# Design review: a minibinder against a HIT domain-containing protein

The target was a HIT domain-containing protein, a member of the histidine triad family. The site comprised a short N-terminal helix, several loops and the start of a helix near the C-terminus.

Target sequence: MTDCIFCKIANGEVPAVKIWENKDFFASLDINPMNPGHTLVIPKKHNDYLFDLSDREYVELMLHAKFIAKKLKEKLNPKRIGMIVEGFAVPHVHIHLIPLNHGEELNFSRAKPASPEELNKMKEKIKK

Starting 64-residue binder: MTPEEFARLVLRMMRKQKNYAVIKTLGGYALFYLGMMPKDSETRKKLMEEIKDLMKELEKYRNQ

Predicted starting complex, target first:
Amino acid sequence: MTDCIFCKIANGEVPAVKIWENKDFFASLDINPMNPGHTLVIPKKHNDYLFDLSDREYVELMLHAKFIAKKLKEKLNPKRIGMIVEGFAVPHVHIHLIPLNHGEELNFSRAKPASPEELNKMKEKIKK
Amino acid sequence: MTPEEFARLVLRMMRKQKNYAVIKTLGGYALFYLGMMPKDSETRKKLMEEIKDLMKELEKYRNQ
Repeated sequence: MTDCIFCKIANGEVPAVKIWENKDFFASLDINPMNPGHTLVIPKKHNDYLFDLSDREYVELMLHAKFIAKKLKEKLNPKRIGMIVEGFAVPHVHIHLIPLNHGEELNFSRAKPASPEELNKMKEKIKK
Repeated sequence: MTPEEFARLVLRMMRKQKNYAVIKTLGGYALFYLGMMPKDSETRKKLMEEIKDLMKELEKYRNQ
């Protein structure tokens, strides 16, 4: 879809701070993190609604989300990784993975813009 | 695509939207990408202002 920002990121037209990528999926740091390390796991194929995915696509996405969540937990050492699916702001399937130390932190009203420098520092922390 | 080219694309895309969550997200990505340009760039400053002004103009869609 030519007007979808995640499609443009997937095909390399627009850069993102990607922490992981394979043929069909990528993980990118959210530019408006709810907490440090807030990550999106995104299929490259455009679908608007998570539950319209085929069973195979759905399972693959969830396994990748688990893989990324384990990496975030290991590298950032939060108490938990929270998971949200919502989709109103970008109509392209994506899973939010948010490092959490308290339950009240899981709130989109806490999201604030991060600079490219801040996200690049976070990427280095996650990849080390 | 350069940050300038993307910001100009986003300005066109925002005008086609009636969903403020989408508008705000598009603007956010444009501002982020423009943030990679030198701070003293006049093009960066001008385009950031245009994105922010358009976001303010389109706030009428916030309640949808």

All structures and binding outcomes were computed, with nothing measured in the lab. Each design made swaps in the reference, meaning the best binder up to that point.

## L26I/Y29V/F32E

Predicted affinity of L26I/Y29V/F32E was far lower than the starting binder's. On binder helix 2, Y29 had covered target I5, F6, I9 and I31, while F32 had nestled among target V17, I31, S115, P116 and L119. The variant could not be placed reliably. Removing both rings and offering a charge to a hydrophobic patch probably outweighed the change at the peripheral L26.

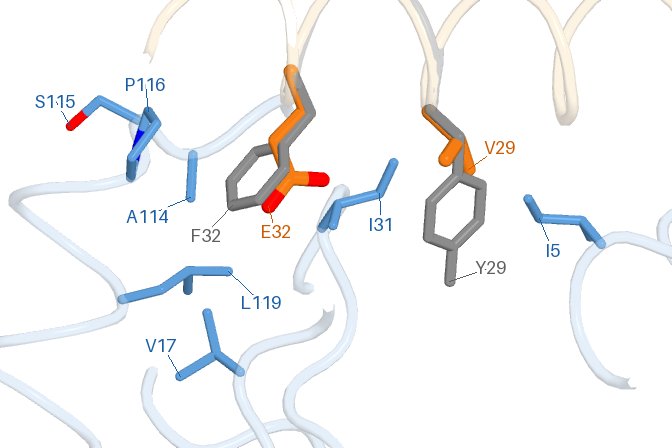
F32E and Y29V overlaid on the earlier pose near target I5, V17 and I31, with old side chains gray, new ones orange and target residues blue. Only one of the repeated predictions is pictured each time, with dashes for its possible hydrogen bonds; the discussion ignores those that don't recur across predictions.

## F6A/A21R

F6A/A21R improved predicted binding and became the reference. On helix 2, R21 kept alanine's contact with target A89 and added a salt bridge to target E86. On helix 1, A6 retained target V14 but gave up I5, which binder M13 and L26 now met. Both the charge pair and the repacking may have contributed.

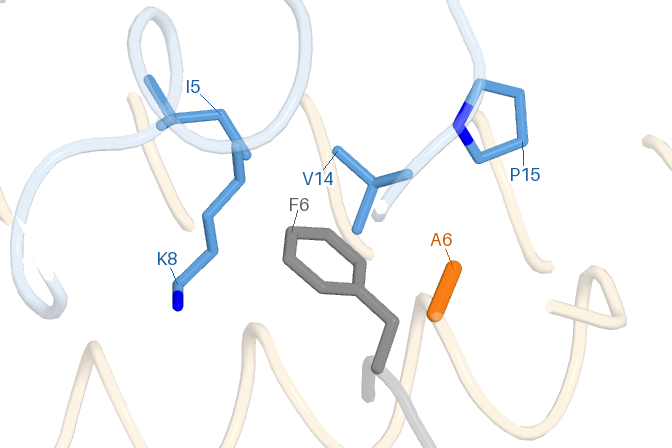
F6A beside target I5, K8, V14 and P15.

## M1E/L9W/F32L

The modelled effect of M1E/L9W/F32L was detrimental. Binder L32 still reached target V17 and P116 but lost I31, S115 and L119, suggesting that leucine underfilled the patch. Binder E1 only grazed target E13, a like charge. W9 spread from target K8 onto D3 and I5, but binder M13 lost much of its hold nearby.

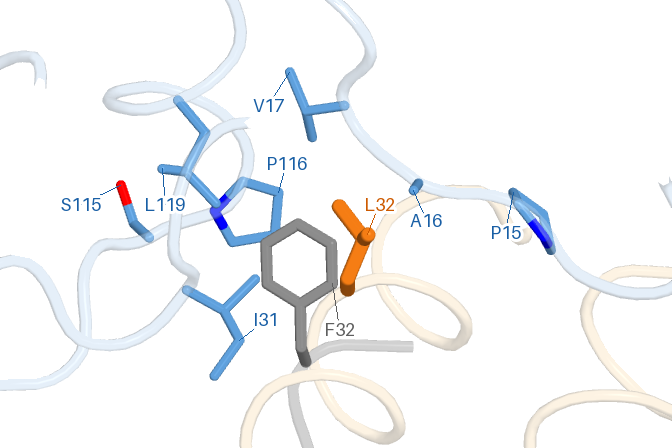
F32L among target V17, I31, P116 and L119.

## V10T/Y29T

Predicted binding by V10T/Y29T trailed the reference badly. Binder position 10 remained marginal beside target I5. T29 formed a hydrogen bond to target N32 but abandoned I5, I9 and I31, apparently a poor exchange for a ring buried against isoleucines.

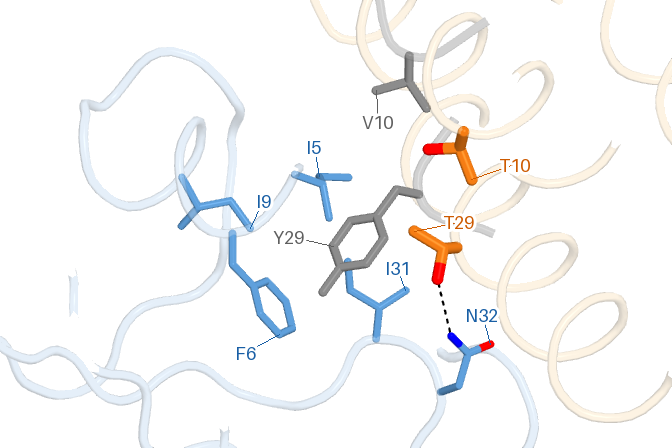
Y29T and V10T near target I5, I9, I31 and N32.

## F32Y/Y33H

The F32Y/Y33H swaps seemed to hurt predicted binding severely. Binder Y32 kept most of phenylalanine's contacts, losing target S115. H33 preserved the hydrogen bond to the target P15 backbone but lost V14, as did binder A6. More polar rings may have suited this hydrophobic surface poorly.

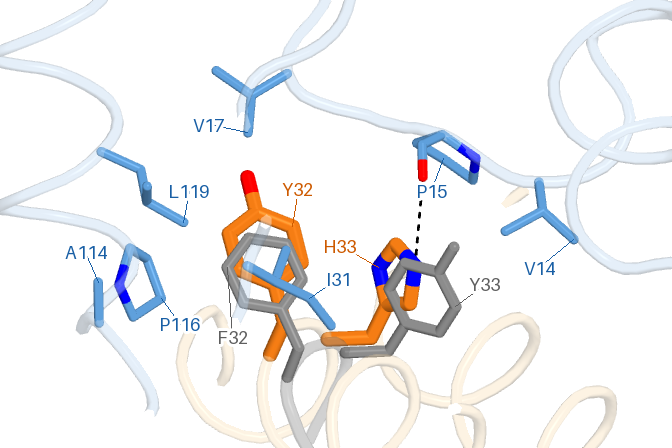
F32Y and Y33H near target V14, P15, V17 and P116.

## M13L/K16L/Q17S

Computed affinity of M13L/K16L/Q17S was much lower than the reference's. Binder M13 had stretched across target D3, C4, I5 and K8, whereas the branched leucine reached only D3. Binder positions 16 and 17 lost their light contact with that aspartate, and removing lysine may also have cost a charge attraction.

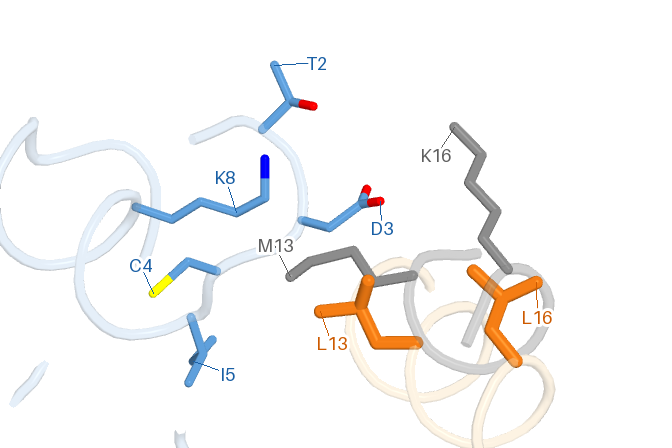
M13L and K16L beside target D3, C4, I5 and K8.

## F32Y/M36Q

F32Y/M36Q reduced predicted binding. Binder Y32 again lost target S115, while Q36 stayed against target P116, as methionine had. Burying a hydroxyl or an amide without a hydrogen-bond partner is costly, so either swap could have been responsible.

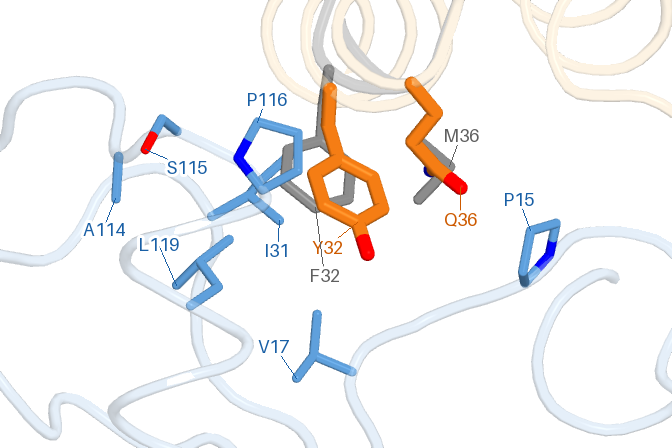
F32Y and M36Q near target V17, S115 and P116.

## V22A/F32Q

The computed effect of V22A/F32Q was strongly detrimental. Binder A22 settled against target A89, but Q32 merely skimmed target V17, I31, P116 and L119, and binder M36 lost target P116. A flexible, polar amide was probably a poor substitute for the phenyl ring.

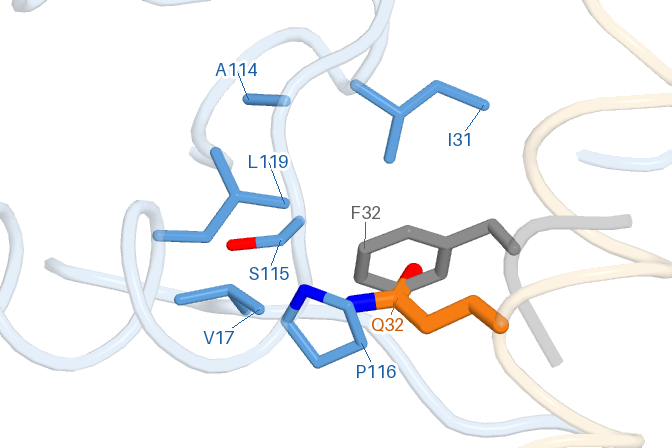
F32Q among target V17, I31, P116 and L119.

## T25G/Y33F

Predicted binding by T25G/Y33F resembled that of the reference, which was retained. Binder G25 lost threonine's contact with target V90. F33 gave up the hydrogen bond to the target P15 backbone but still lay against V14 and P15 and added I5. The ring therefore appeared to matter more than its hydroxyl.

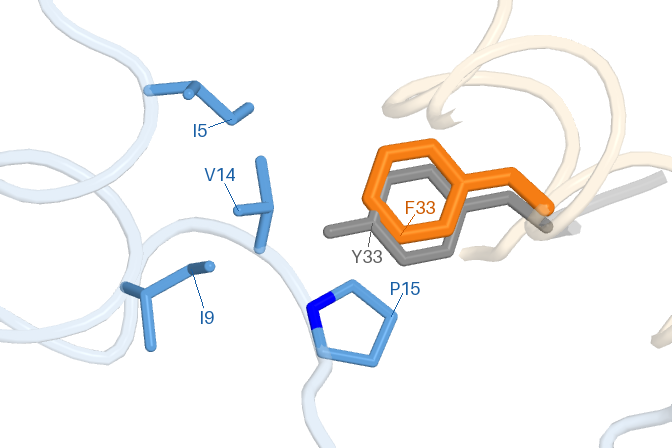
Y33F beside target I5, V14 and P15.

## R21Y/L26F

R21Y/L26F seemed to do considerable harm to modelled binding. Binder Y21 could not keep the salt bridge to target E86 and only brushed A89. The bulkier F26 made poorer contact with target I5 than leucine had, so both swaps were plausible causes.

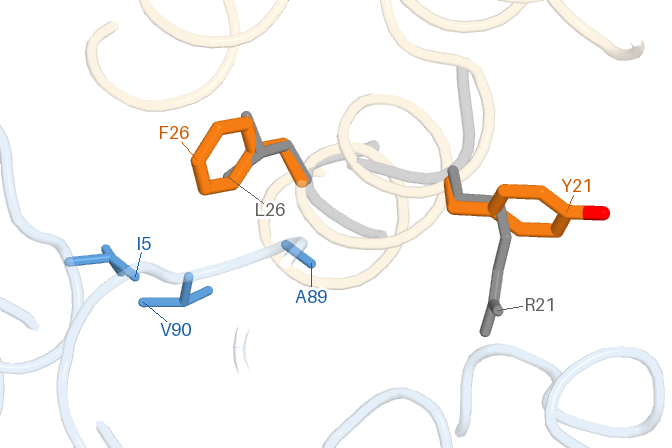
R21Y and L26F near target I5, A89 and V90, with the old binder overlaid on the new pose.

## M1H/M13H/G28R

Predicted affinity of M1H/M13H/G28R was similar to the reference's, and the swaps were not kept. Binder H1 stayed against target E13. H13 lost target C4, I5 and K8 but hydrogen-bonded to the D3 backbone, while binder R28 reached target N32. Gains and losses may have cancelled.

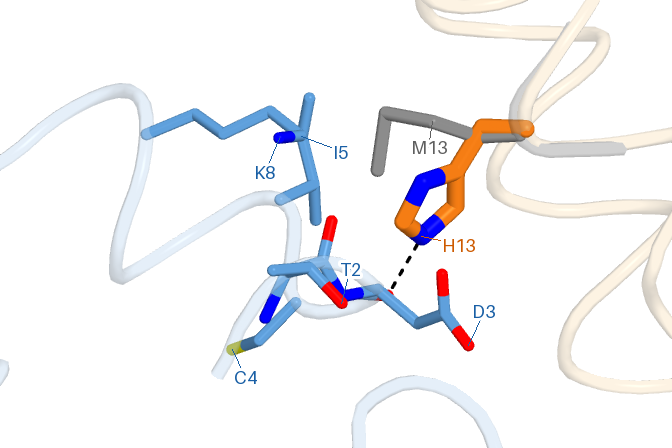
M13H beside target D3, C4, I5 and K8.

## M1L/V22A

M1L/V22A weakened computed binding. Binder L1 kept target E13 and added a backbone hydrogen bond to it. A22 rested on target A89, where valine had loosely spanned F88, A89 and P91. Although binder F32 lost target S115, the contacts did not clearly explain the decline.

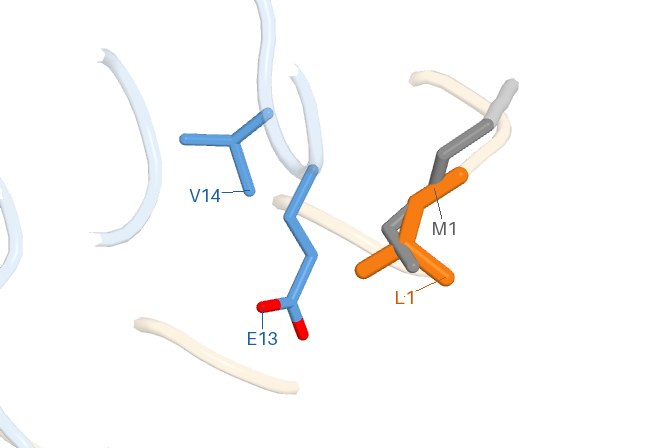
M1L beside target E13 and V14.

## A6V/L9E

The predicted effect of A6V/L9E was unfavorable. Binder V6 met target V14, as alanine had. E9 added a salt bridge to leucine's former partner, target K8, but also sat close to target D3. Repulsion between the acids may have offset that gain, and binder Y29 also lost target I9.

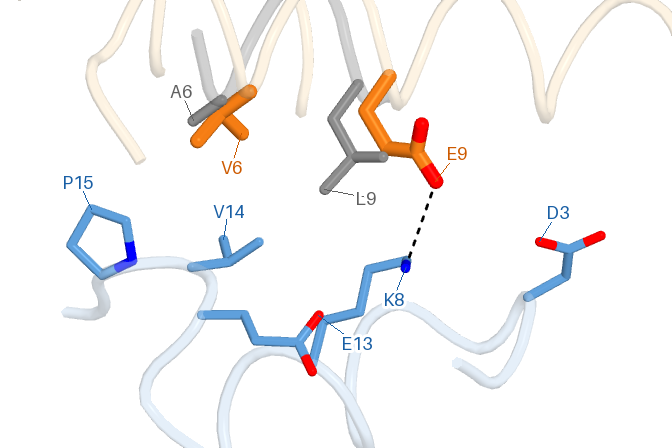
L9E and A6V near target D3, K8 and V14.

## A6I/Y33F

Modelled binding by A6I/Y33F fell short of the reference. Binder I6 extended from target V14 to P15, while F33 again lacked tyrosine's hydrogen bond. Because Y33F had been tolerated alongside T25G, extra bulk at position 6 was the likelier cause, although this time F33 did not gain target I5.

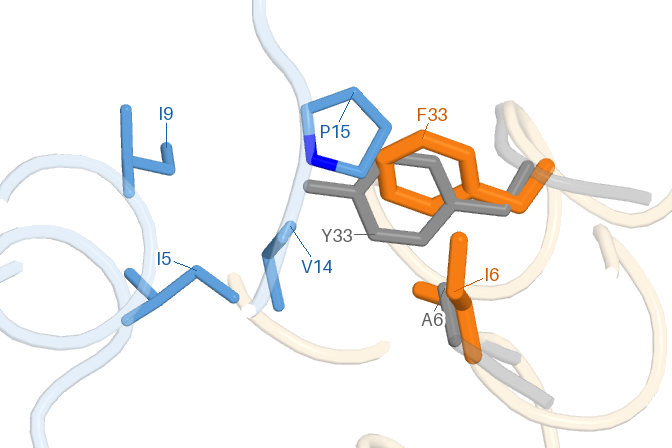
Y33F and A6I near target I5, V14 and P15.

## R21Y/M36R

R21Y/M36R appeared to hurt predicted binding greatly. Binder Y21 retained target A89 but lost the salt bridge to E86, while binder R36 kept target P116 and added P15. A second steep drop with R21Y pointed to the salt bridge, though placing a charge against prolines may also have been costly.

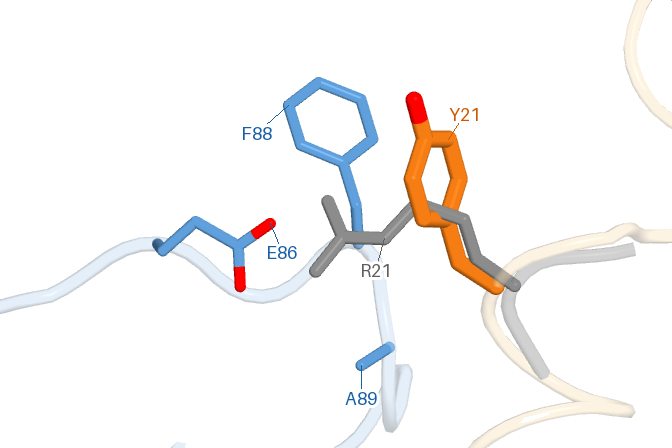
R21Y beside target E86, F88 and A89.

## K16R/G28L

Predicted affinity of K16R/G28L was higher, and this design became the reference. At the end of binder helix 1, R16 formed a salt bridge with target D3, which lysine had only grazed in the previous reference. L28 leaned on target N32, where glycine had offered no side chain. Both additions plausibly helped, but neither was tested alone.

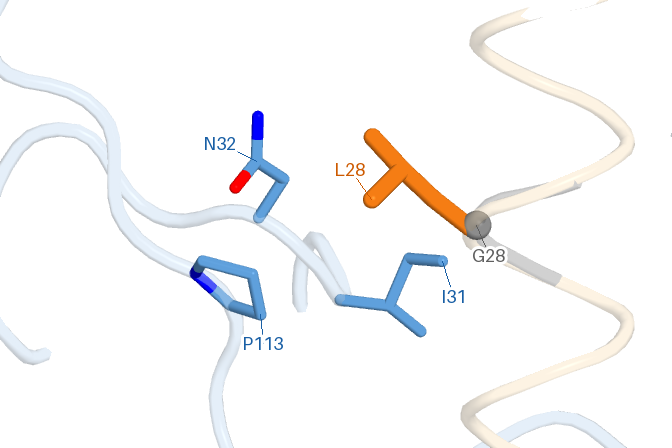
G28L near target I31, N32 and P113.

## M13Y/V22A

M13Y/V22A reduced modelled binding relative to the new reference. Binder Y13 kept target D3 and K8 but lost C4 and I5, perhaps because a rigid ring followed this surface less well than methionine. Binder A22 also shed valine's faint contacts with target F88 and P91.

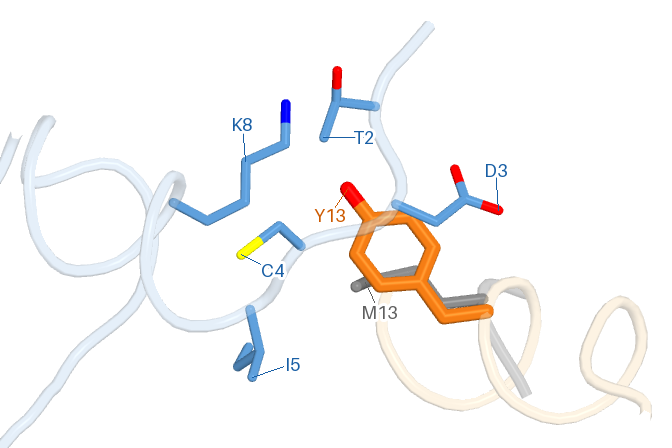
M13Y beside target D3, C4, I5 and K8.

## M1Q/K24R/L31R

The predicted effect of M1Q/K24R/L31R was favorable, and the swaps were kept. Binder Q1 only skimmed target G12 and E13, whereas methionine had rested on E13. Binder positions 24 and 31 had no consistent target contact before or after. Elsewhere, binder L9 gained target V14 and binder Y29 lost target F6. These contacts did not explain the improvement.

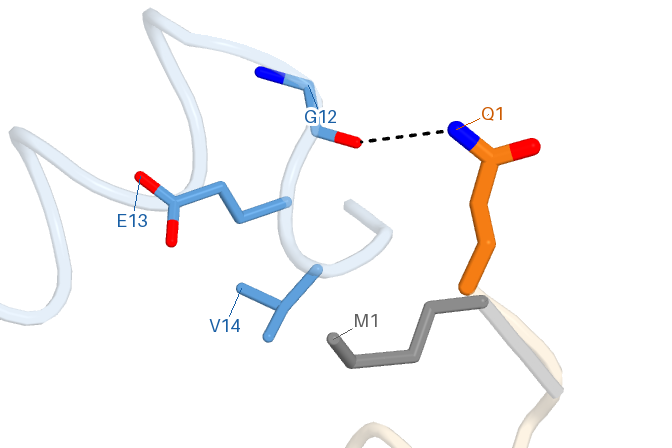
M1Q near target G12, E13 and V14.

## The final design: M1Q/F6A/K16R/A21R/K24R/G28L/L31R

The last design was the best overall, with a confidently modelled interface and far better predicted binding than the start.

Final sequence: QTPEEAARLVLRMMRRQKNYRVIRTLGLYARFYLGMMPKDSETRKKLMEEIKDLMKELEKYRNQ

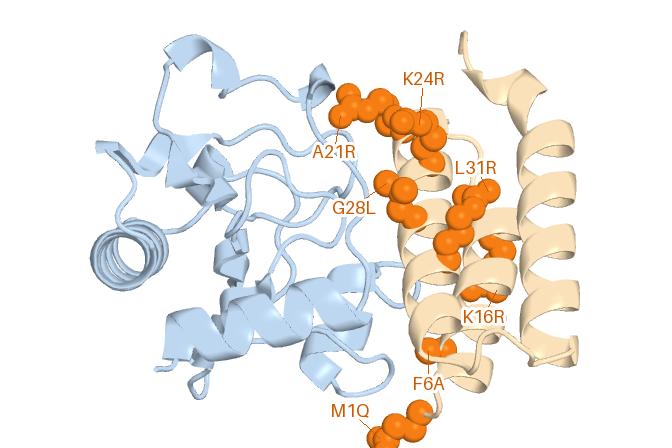
The final complex, with the target pale blue, the binder pale orange and side chains that differ from the start as orange spheres.

## What this target wanted from a binder

Swaps always came in groups, so preferences at single positions remained inferences. The predictions favored an aromatic core on binder helix 2: Y29 against target I5, I9 and I31, F32 among target V17, I31, P116 and L119, and tyrosine or phenylalanine at position 33 over target V14 and P15.

Around that core, they favored arginines at binder positions 16 and 21, paired with target D3 and E86. They also favored a small residue at position 6, flexible methionine at 13 along the target's N-terminal segment, leucine at 28 against target N32, and methionine at 36 beside target P15 and P116.

They argued against smaller or more polar residues at binder positions 29 and 32, even tyrosine in place of F32. Designs with tyrosine at 21, alanine at 22, histidine at 33 or glutamate at 9, close to target D3, also fared worse in the predictions.